Side-chain replacements in a minibinder against a TNase-like protein

The target was a TNase-like domain-containing protein from unclassified Nitrospirota, possibly a single domain of it.

Target sequence: MMAGALVLAIGVLSMNVPDTVADSMTFAALVIDVPDGDTLLVLRNKTRLTVKLPGIDAPELDQPYGLEAKRHAAKLVKGKVVTIDIMHPGNPVYGAVRFQKSRILAHEMVKAGMAWATTMDKSSMLAEAQETAKTARLGLWANSEEEEPVPPWDWRAKKRFQ

Starting binder: MESPAELTKKYLKELRKKYGFSYIDEDGNLYYRGGRRNKTQAKAFFKMIVNQYESAREYKKENPDFEFDEEEFFEDMFYIYPEDNKKEYFEEE

This is the structural model for those sequences.
């Protein structure tokens, strides 16, 4: 089972499974809700778990594109069985979410311009997807030549000082 | 009506017919990417799918606006391989 379920890491290893794979467990779960663009609520058997997507940061719900990011993620995975490759266990679980065999939710979100890649590795899959989305002026990047979009970490920082 | 286990078996039979392969033998042994599974492993996997489906059905009952496609659900839970890849995969093990 584990050998057939390739564990994909978000960030440093854009095409390959990262070193955290040694601790990772993989499970299938039904996505029952999508509270925001980088968070899922899933049903694993009778247990409800919150899953967060490592390597990206989606706009906050009260931030421009926050609702669009939420709707985009929901369109992709809500009501579907996904495979979660655990990077950090618990509740929330931090893990890569795969669907339709090989599609990676975090990658789809960044590629569509619906989330920022937070990796420091410029050659990573997510960093490349972000650059492509910027060039195509998708989502968040639609008006980036005129005004740089405020990332969620800066948006949250403003709220903390108010 | 049908129990989660009976429905799971029904969808397995339909998936076998749709994709034209004997993915599950008469004894309920399941064959997935990575080779054959013994009867104990196959039973545990089947039970996991049954439990997941039961939970999904209970959630739907409590949340009538929630939608999921049962055929897609079972295809994803069983991790069904494309027909072209099935033979090569099993023969090489």
């Amino acid at each position: 089972m584990m050998a057939g379920a390739l564990v994909l890491a978000i960030g440093v290893l854009s095409m390959n499974v990262p070193d955290t794979v040694a601790d990772s467990m993989t499970f299938a779960a039904l996505v029952i809700d999508v509270p925001d663009g980088d968070t899922l609520l899933v049903l694993r058997n009778k247990t409800r778990l919150t899953v967060k997507l490592p390597g990206i940061d989606a706009p906050e719900l009260d931030q421009p594109y926050g609702l669009e990011a939420k709707r985009h993620a929901a369109k992709l995975v809500k009501g579907k069985v996904v495979t979660i490759d655990i990077m950090h266990p618990g509740n929330p679980v931090y893990g890569a979410v795969r669907f339709q065999k090989s599609r990676i939710l975090a990658h789809e979100m960044v590629k569509a311009g619906m989330a920022w890649a937070t990796t420091m590795d410029k050659s990573s899959m997510l960093a490349e997807a972000q650059e492509t989305a910027k060039t195509a002026r998708l989502g968040l990047w639609a008006n980036s030549e005129e005004e740089e979009p405020v990332p969620p970490w800066d948006w949250r920082a403003k709220k903390r000082f108010q | 009506m049908e129990s989660p286990a009976e429905l799971t078996k029904k969808y397995l039979k339909e998936l076998r017919k749709k994709y034209g392969f004997s993915y599950i033998d008469e004894d309920g042994n399941l064959y997935y990417r990575g080779g054959r599974r013994n009867k104990t492993q196959a039973k545990a996997f089947f039970k996991m799918i049954v439990n997941q489906y039961e939970s999904a059905r209970e959630y739907k009952k409590e949340n009538p606006d929630f939608e999921f496609d049962e055929e897609e659900f079972f295809e994803d839970m069983f991790y069904i391989y494309p027909e072209d890849n099935k033979k090569e995969y099993f023969e090489e093990e």

All structures and outcomes described here were computed, and none was measured.

The first round made the replacements M48R and M77E in the starting binder, and the design ranked far worse. Binder Met48 had made no lasting contact, whereas Met77, on helix 3, had rested against the target's Ala28 and Val81. The variant could not be placed confidently. A carboxylate on that nonpolar patch would lose water without gaining a partner, which made Glu77 the likelier cause. The starting binder remained the working design.

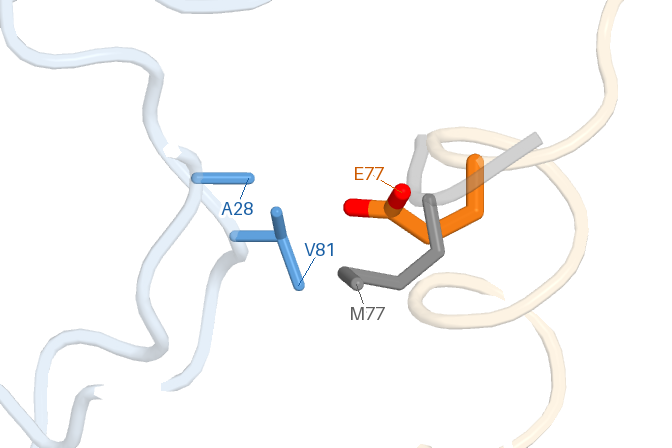
M77E is overlaid on the earlier pose beside target Ala28 and Val81, with the old side chain gray, the new one orange and target residues blue. In every panel, a dashed line is a polar contact in that particular model; some don't hold up in repeat predictions, and the text doesn't count them.

Round 2 tried A56Q alone, and the modelled interaction got much weaker. Ala56, on binder helix 2, had only grazed the target's Leu30 and Leu43, yet with glutamine no reliable pose emerged. The alanine probably mattered for its small size, leaving the helix room to approach leucines that a longer, polar side chain would crowd.

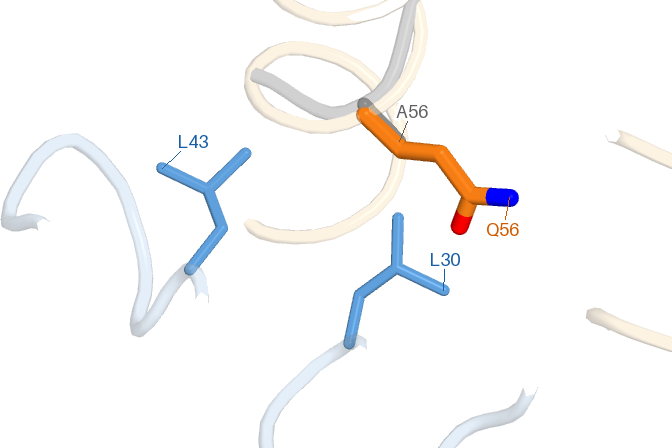
A56Q is overlaid on the earlier pose near target Leu30 and Leu43.

F66T and E72L, tested in round 3, were expected to reduce affinity sharply. The binder's loop residue Phe66 had covered target Leu30, Ile32 and Gly79, and its Glu72 had formed a salt bridge with target Lys80. Threonine offered much less nonpolar surface, and leucine no charge. Either loss could have accounted for the uncertain docking that followed.

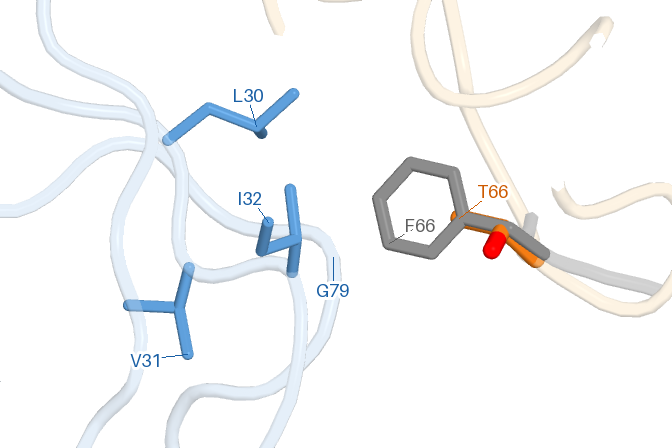
F66T is shown on the earlier pose with target Leu30, Val31, Ile32 and Gly79.

Round 4 combined N51S with F66L and ranked far below the working design. Binder Ser51 made a hydrogen bond to target Asn45, which the asparagine had merely brushed. Leu66 still lay against target Leu30 and Gly79 and now met Lys78, but it lacked the ring's contact with Ile32. The binder shifted, gaining some contacts while its Tyr59 and Glu62 both let go of target Arg48. Hydrophobicity alone may not have been enough at position 66, although the serine's part could not be separated.

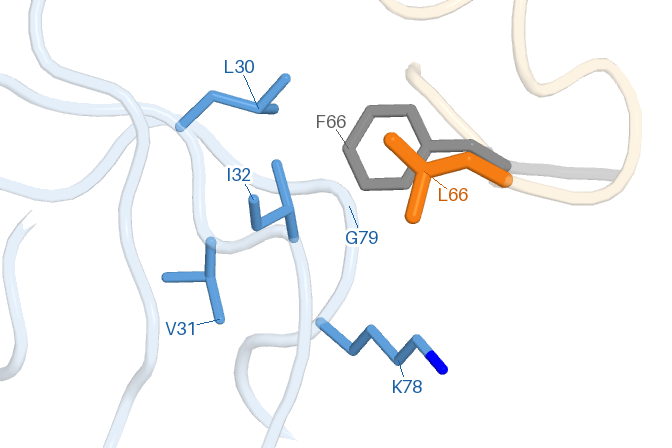
F66L is shown with target Leu30, Ile32, Lys78 and Gly79, the old binder superposed on the new pose.

With S55N and E58D in round 5, the modelled interaction weakened greatly. Binder Ser55 had sat against target Leu43 and Asn45 and hydrogen-bonded to the Asn45 backbone. Asparagine made only glancing contact there, in a different pose, while binder Asp58 preserved the salt bridge to target Lys46. This suggested that the serine's close fit counted for more than the charge pair.

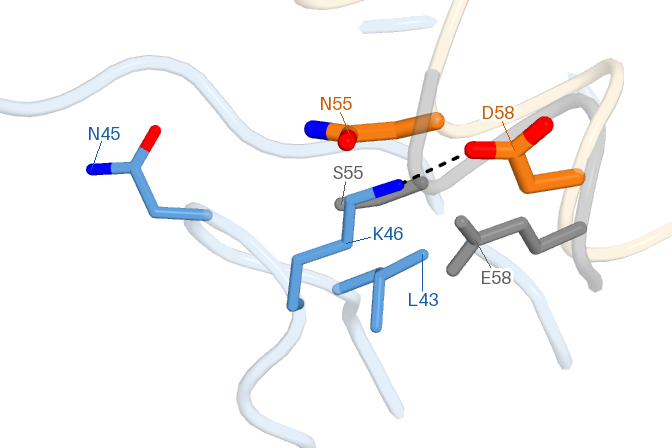
S55N and E58D are shown with target Leu43, Asn45 and Lys46.

Round 6 introduced S55E and E72W, and the ranking fell steeply. Glutamate put a longer, charged group where the binder's serine had met the target backbone, and tryptophan could not form the salt bridge with target Lys80. With no trustworthy pose to inspect, both were plausible causes.

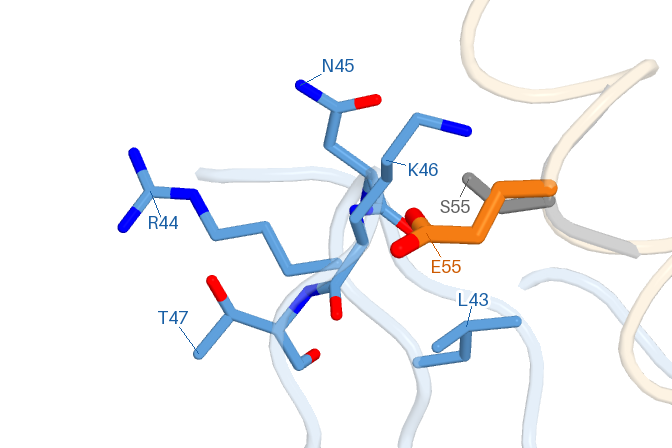
S55E is overlaid on the earlier pose alongside target Leu43 through Thr47.

R33V and Q52K followed in round 7 and were expected to reduce affinity substantially. Binder position 33 had no steady contact before or after. Binder Gln52, however, had hydrogen-bonded to the backbone of target Leu43 and Asn45, whereas lysine just skimmed Ala28 and Asn45 as the pose moved. An amide can both donate and accept hydrogen bonds and lysine can only donate, which may explain the poorer fit. The starting binder was still the working design.

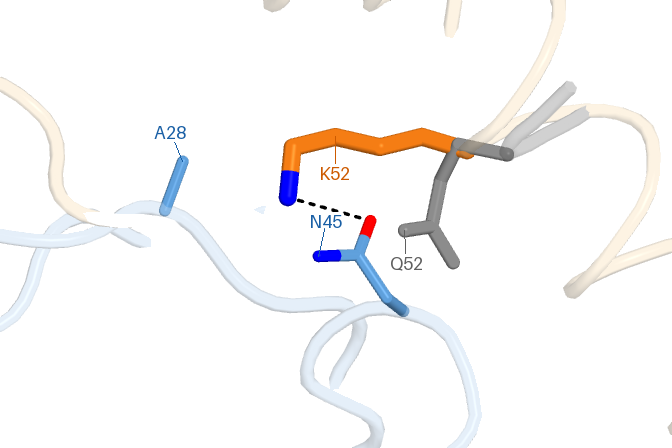
Q52K is shown near target Ala28 and Asn45, with the old binder laid onto the new pose.

In round 8, T40E and M48R made the modelled interaction stronger, and both were carried forward. Neither binder position had held a steady contact. Glu40 still had none, and Arg48 came near the like-charged target Arg44, hardly an obvious benefit. The visible gains lay elsewhere: in a shifted pose, binder Tyr81 hydrogen-bonded to the backbone of target Arg98 and Phe99, and binder Glu83 paired with Arg98. How the replacements brought this about was unclear, but the tolerance of binder Arg48 strengthened the case against M77E in round 1.

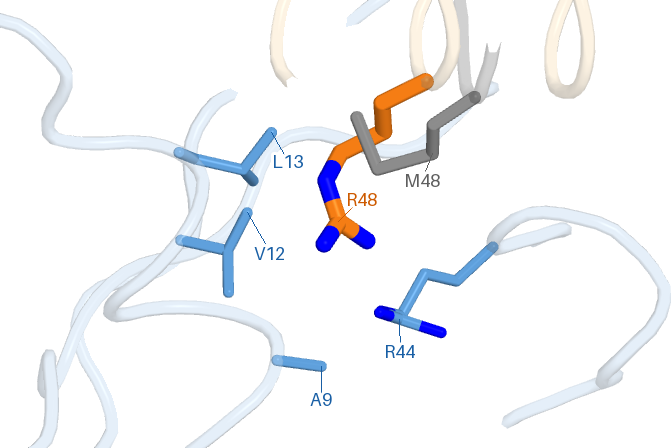
M48R is shown with target Ala9, Val12, Leu13 and Arg44, the old binder superposed on the new pose.

Round 9 added Y19E and E58K, which ranked better and were kept in the working design. Binder Tyr19 had lightly touched target Lys101, and binder Glu58 by then only brushed target Lys46. Neither new side chain made a lasting contact. The pose shifted, parting binder Arg48 from target Arg44 but costing binder Ser55 some contact with target Asn45. Relief of that repulsion may have helped, though the contacts gave no full explanation.

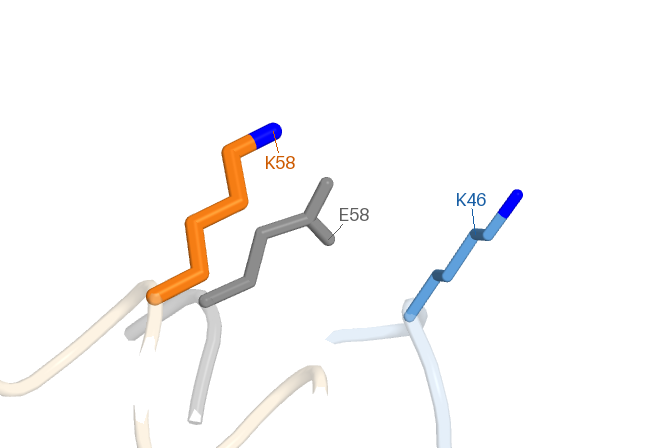
E58K is shown with target Lys46.

Round 10 paired R33Y with F66N, and the modelled interaction became far weaker. In the working design, binder Arg33 had acquired a salt bridge with target Asp23, which tyrosine could not make. Asparagine replaced the ring over target Leu30 and Ile32 with a small polar group. No dependable pose resulted, in keeping with a need for Phe66, although this too was a double change.

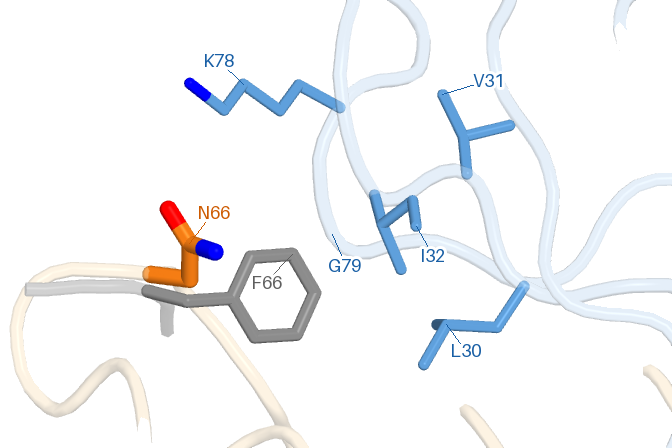
F66N is overlaid on the earlier pose with target Leu30, Ile32, Lys78 and Gly79.

For round 11 the replacements were E72S and E83M, and the design ranked much worse. The binder's glutamates had formed salt bridges with target Lys80 and Arg98, respectively, and neither neutral substitute found a steady partner. The binder moved, and its Met77 left target Ala28. The charge pairs probably helped hold the binder in register, though their separate contributions were unknown.

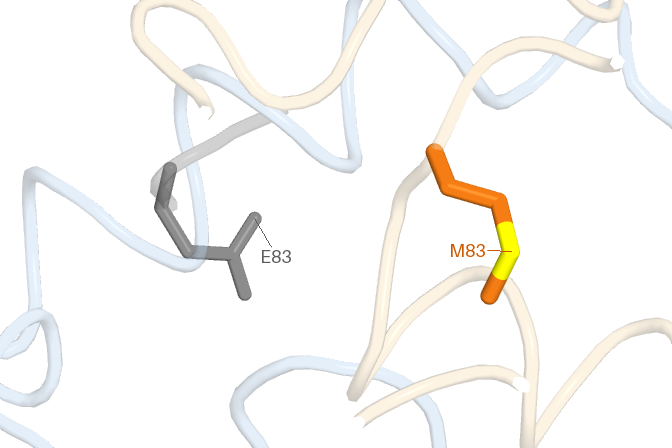
E83M is shown with the old binder laid onto the new pose and no target residue near enough to draw.

K58E and P82V, in round 12, were expected to reduce affinity and were not retained. Binder Glu58 restored the salt bridge to target Lys46, while Val82 lacked the proline's faint contact with target Lys101. As the pose adjusted, binder Tyr81 lost its hydrogen bond to the target's Arg98 backbone. Proline may have braced the start of helix 4 and so positioned the adjacent tyrosine. Whatever the cause, regaining the salt bridge did not compensate.

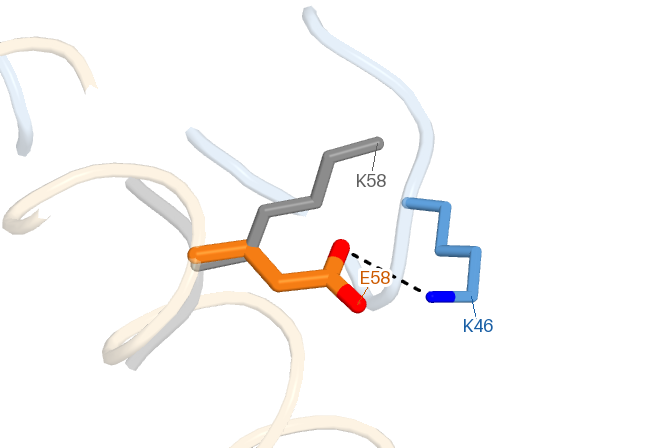
K58E is shown beside target Lys46.

Round 13 made the single replacement D84I, which greatly weakened the modelled interaction. Asp84, on binder helix 4, had formed a salt bridge with target Arg98. Isoleucine settled instead against target Thr26 and Phe27, and binder Tyr81 left Arg98 for contact with Ala28. The new nonpolar packing appeared to be a poor exchange for the interactions gathered around the arginine.

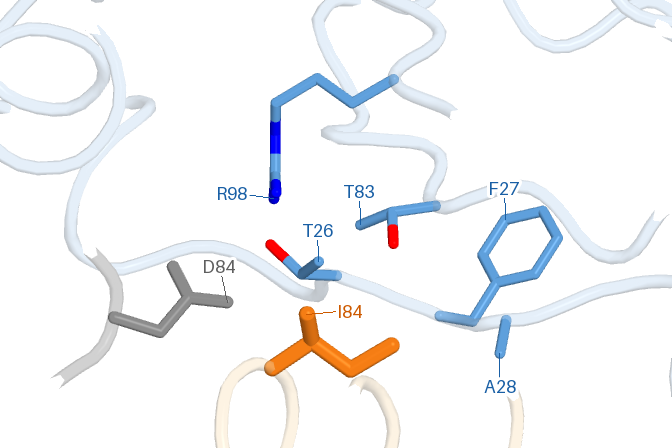
D84I is shown with target Thr26, Phe27, Ala28 and Arg98, the old binder superposed on the new pose.

Round 14 tested E88K alone. It was expected to enhance affinity and joined the working design. This binder loop position had no steady contact as either glutamate or lysine, but the pose shifted and binder Arg33 gained a hydrogen bond to the backbone of target Thr26. The effect was presumably indirect, since the contacts did not show how reversing the charge helped.

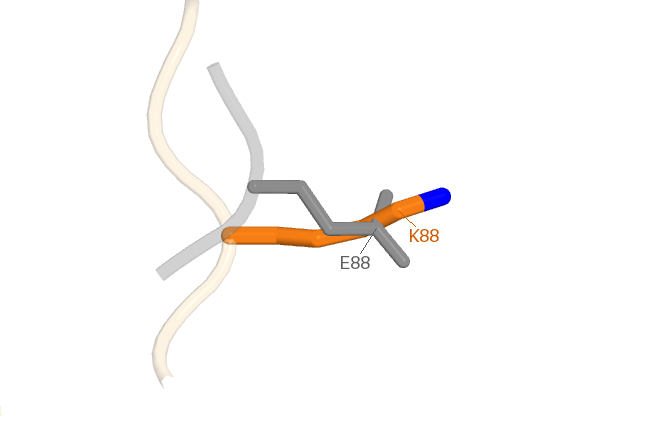
E88K is shown with the old binder laid onto the new pose and no target residue within drawing range.

The design from round 15, carrying E67K and Y81Q, ranked far worse. Binder position 67 only grazed target Gly79 in either form. Binder Tyr81 had lain against target Arg98, Phe99 and Lys101, with hydrogen bonds to the backbone of Arg98 and Phe99, whereas glutamine engaged only Arg98. Despite new contacts elsewhere, binder Glu83 and Asp84 lost their salt bridges to that arginine. The tyrosine's ring and hydroxyl had probably organized this whole corner, though Lys67 could not be ruled out.

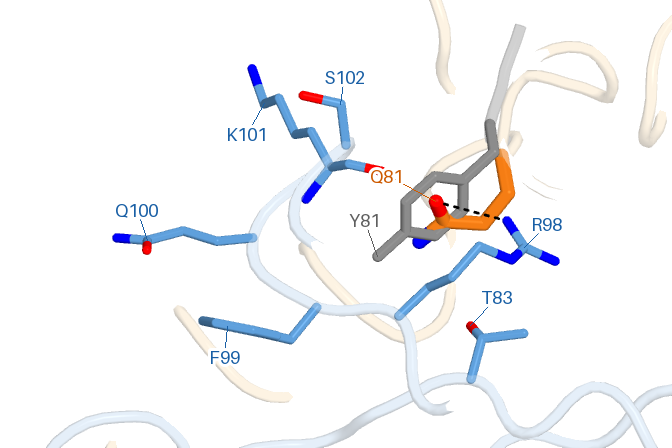
Y81Q is shown with target Arg98, Phe99, Gln100 and Lys101.

Round 16 brought Y79L, and the modelled interaction got markedly weaker. Binder Tyr79 had rested on target Lys101, which leucine scarcely reached. In the shifted pose, binder Arg33 left target Thr26 and binder Tyr81 lost its hydrogen bond to the target's Arg98 backbone. An aromatic face suits both the aliphatic stem and the charge of a lysine, and losing it seemed to unsettle the wider interface.

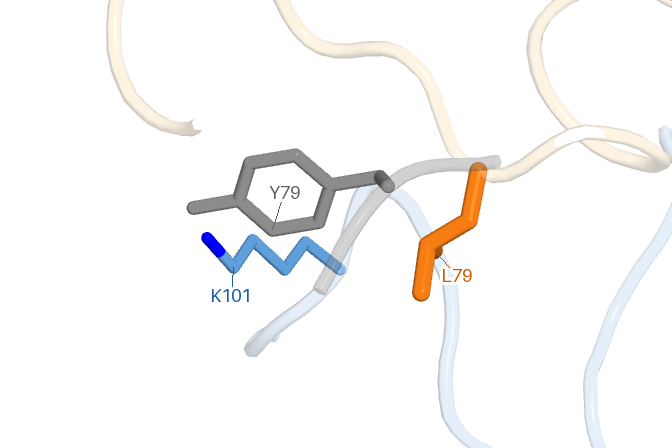
Y79L is shown next to target Lys101.

In round 17, R37Y and E40M ranked worse than the working design and were dropped. Binder Arg37 had no steady partner, while the tyrosine reached target Asn16, Val17 and Pro18. Binder position 40 stayed out of contact. The pose moved and binder Arg33 lost its hydrogen bond to target Thr26, so the new packing may have come at the expense of the existing fit. The loss of Glu40 could also have contributed.

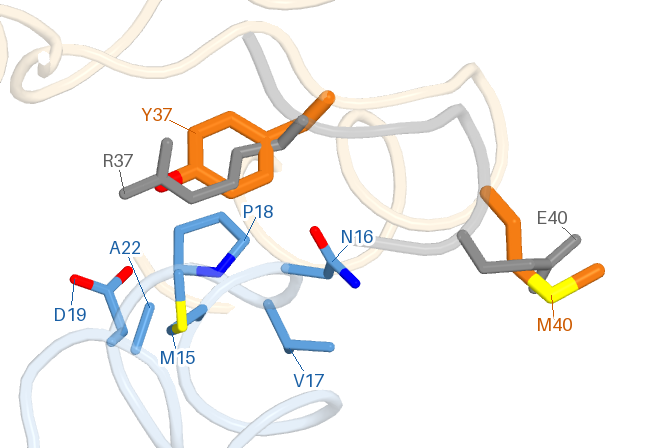
R37Y and E40M are shown with target Asn16, Val17 and Pro18 among the nearby residues.

The best design overall was that of round 14, carrying Y19E, T40E, M48R, E58K and E88K. It ranked far better than the start, and its interface was predicted with confidence.

Final binder: MESPAELTKKYLKELRKKEGFSYIDEDGNLYYRGGRRNKEQAKAFFKRIVNQYESARKYKKENPDFEFDEEEFFEDMFYIYPEDNKKKYFEEE

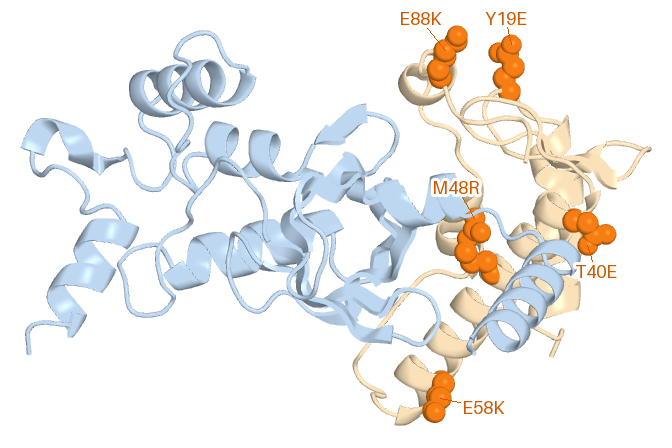
The whole final complex is shown with the target pale blue, the binder pale orange and side chains differing from the start as orange spheres.

The predictions favored a binder that covered the target's nonpolar strand surface at Ala28, Leu30, Ile32 and Val81 with large hydrophobic side chains: Phe66 and Met77, supported by Tyr59 and Phe73, which were never varied. Near target Leu43 and Asn45, they favored a small residue at binder position 56, with Ser55 and Gln52 hydrogen-bonding to the backbone. The target's basic side chains were best met by binder Glu72 at Lys80, Glu83 and Asp84 at Arg98, and the aromatic Tyr79 and Tyr81 along the stretch from Arg98 to Lys101. Binder Arg33 added a hydrogen bond to the target's Thr26 backbone, while a salt bridge to target Lys46 proved dispensable.

Single replacements gave the firmest support to binder Ala56, Tyr79, Asp84 and Lys88, and the other preferences rested on paired changes or contacts alone. The predictions argued against crowding the close approach of helix 2, putting charge on the nonpolar patch, shrinking the aromatics, or trading the salt bridges to target Lys80 and Arg98 for hydrophobic bulk. They favored leaving these anchors intact and varying the charged surface around them, since every retained replacement lay outside the final design's steady contacts.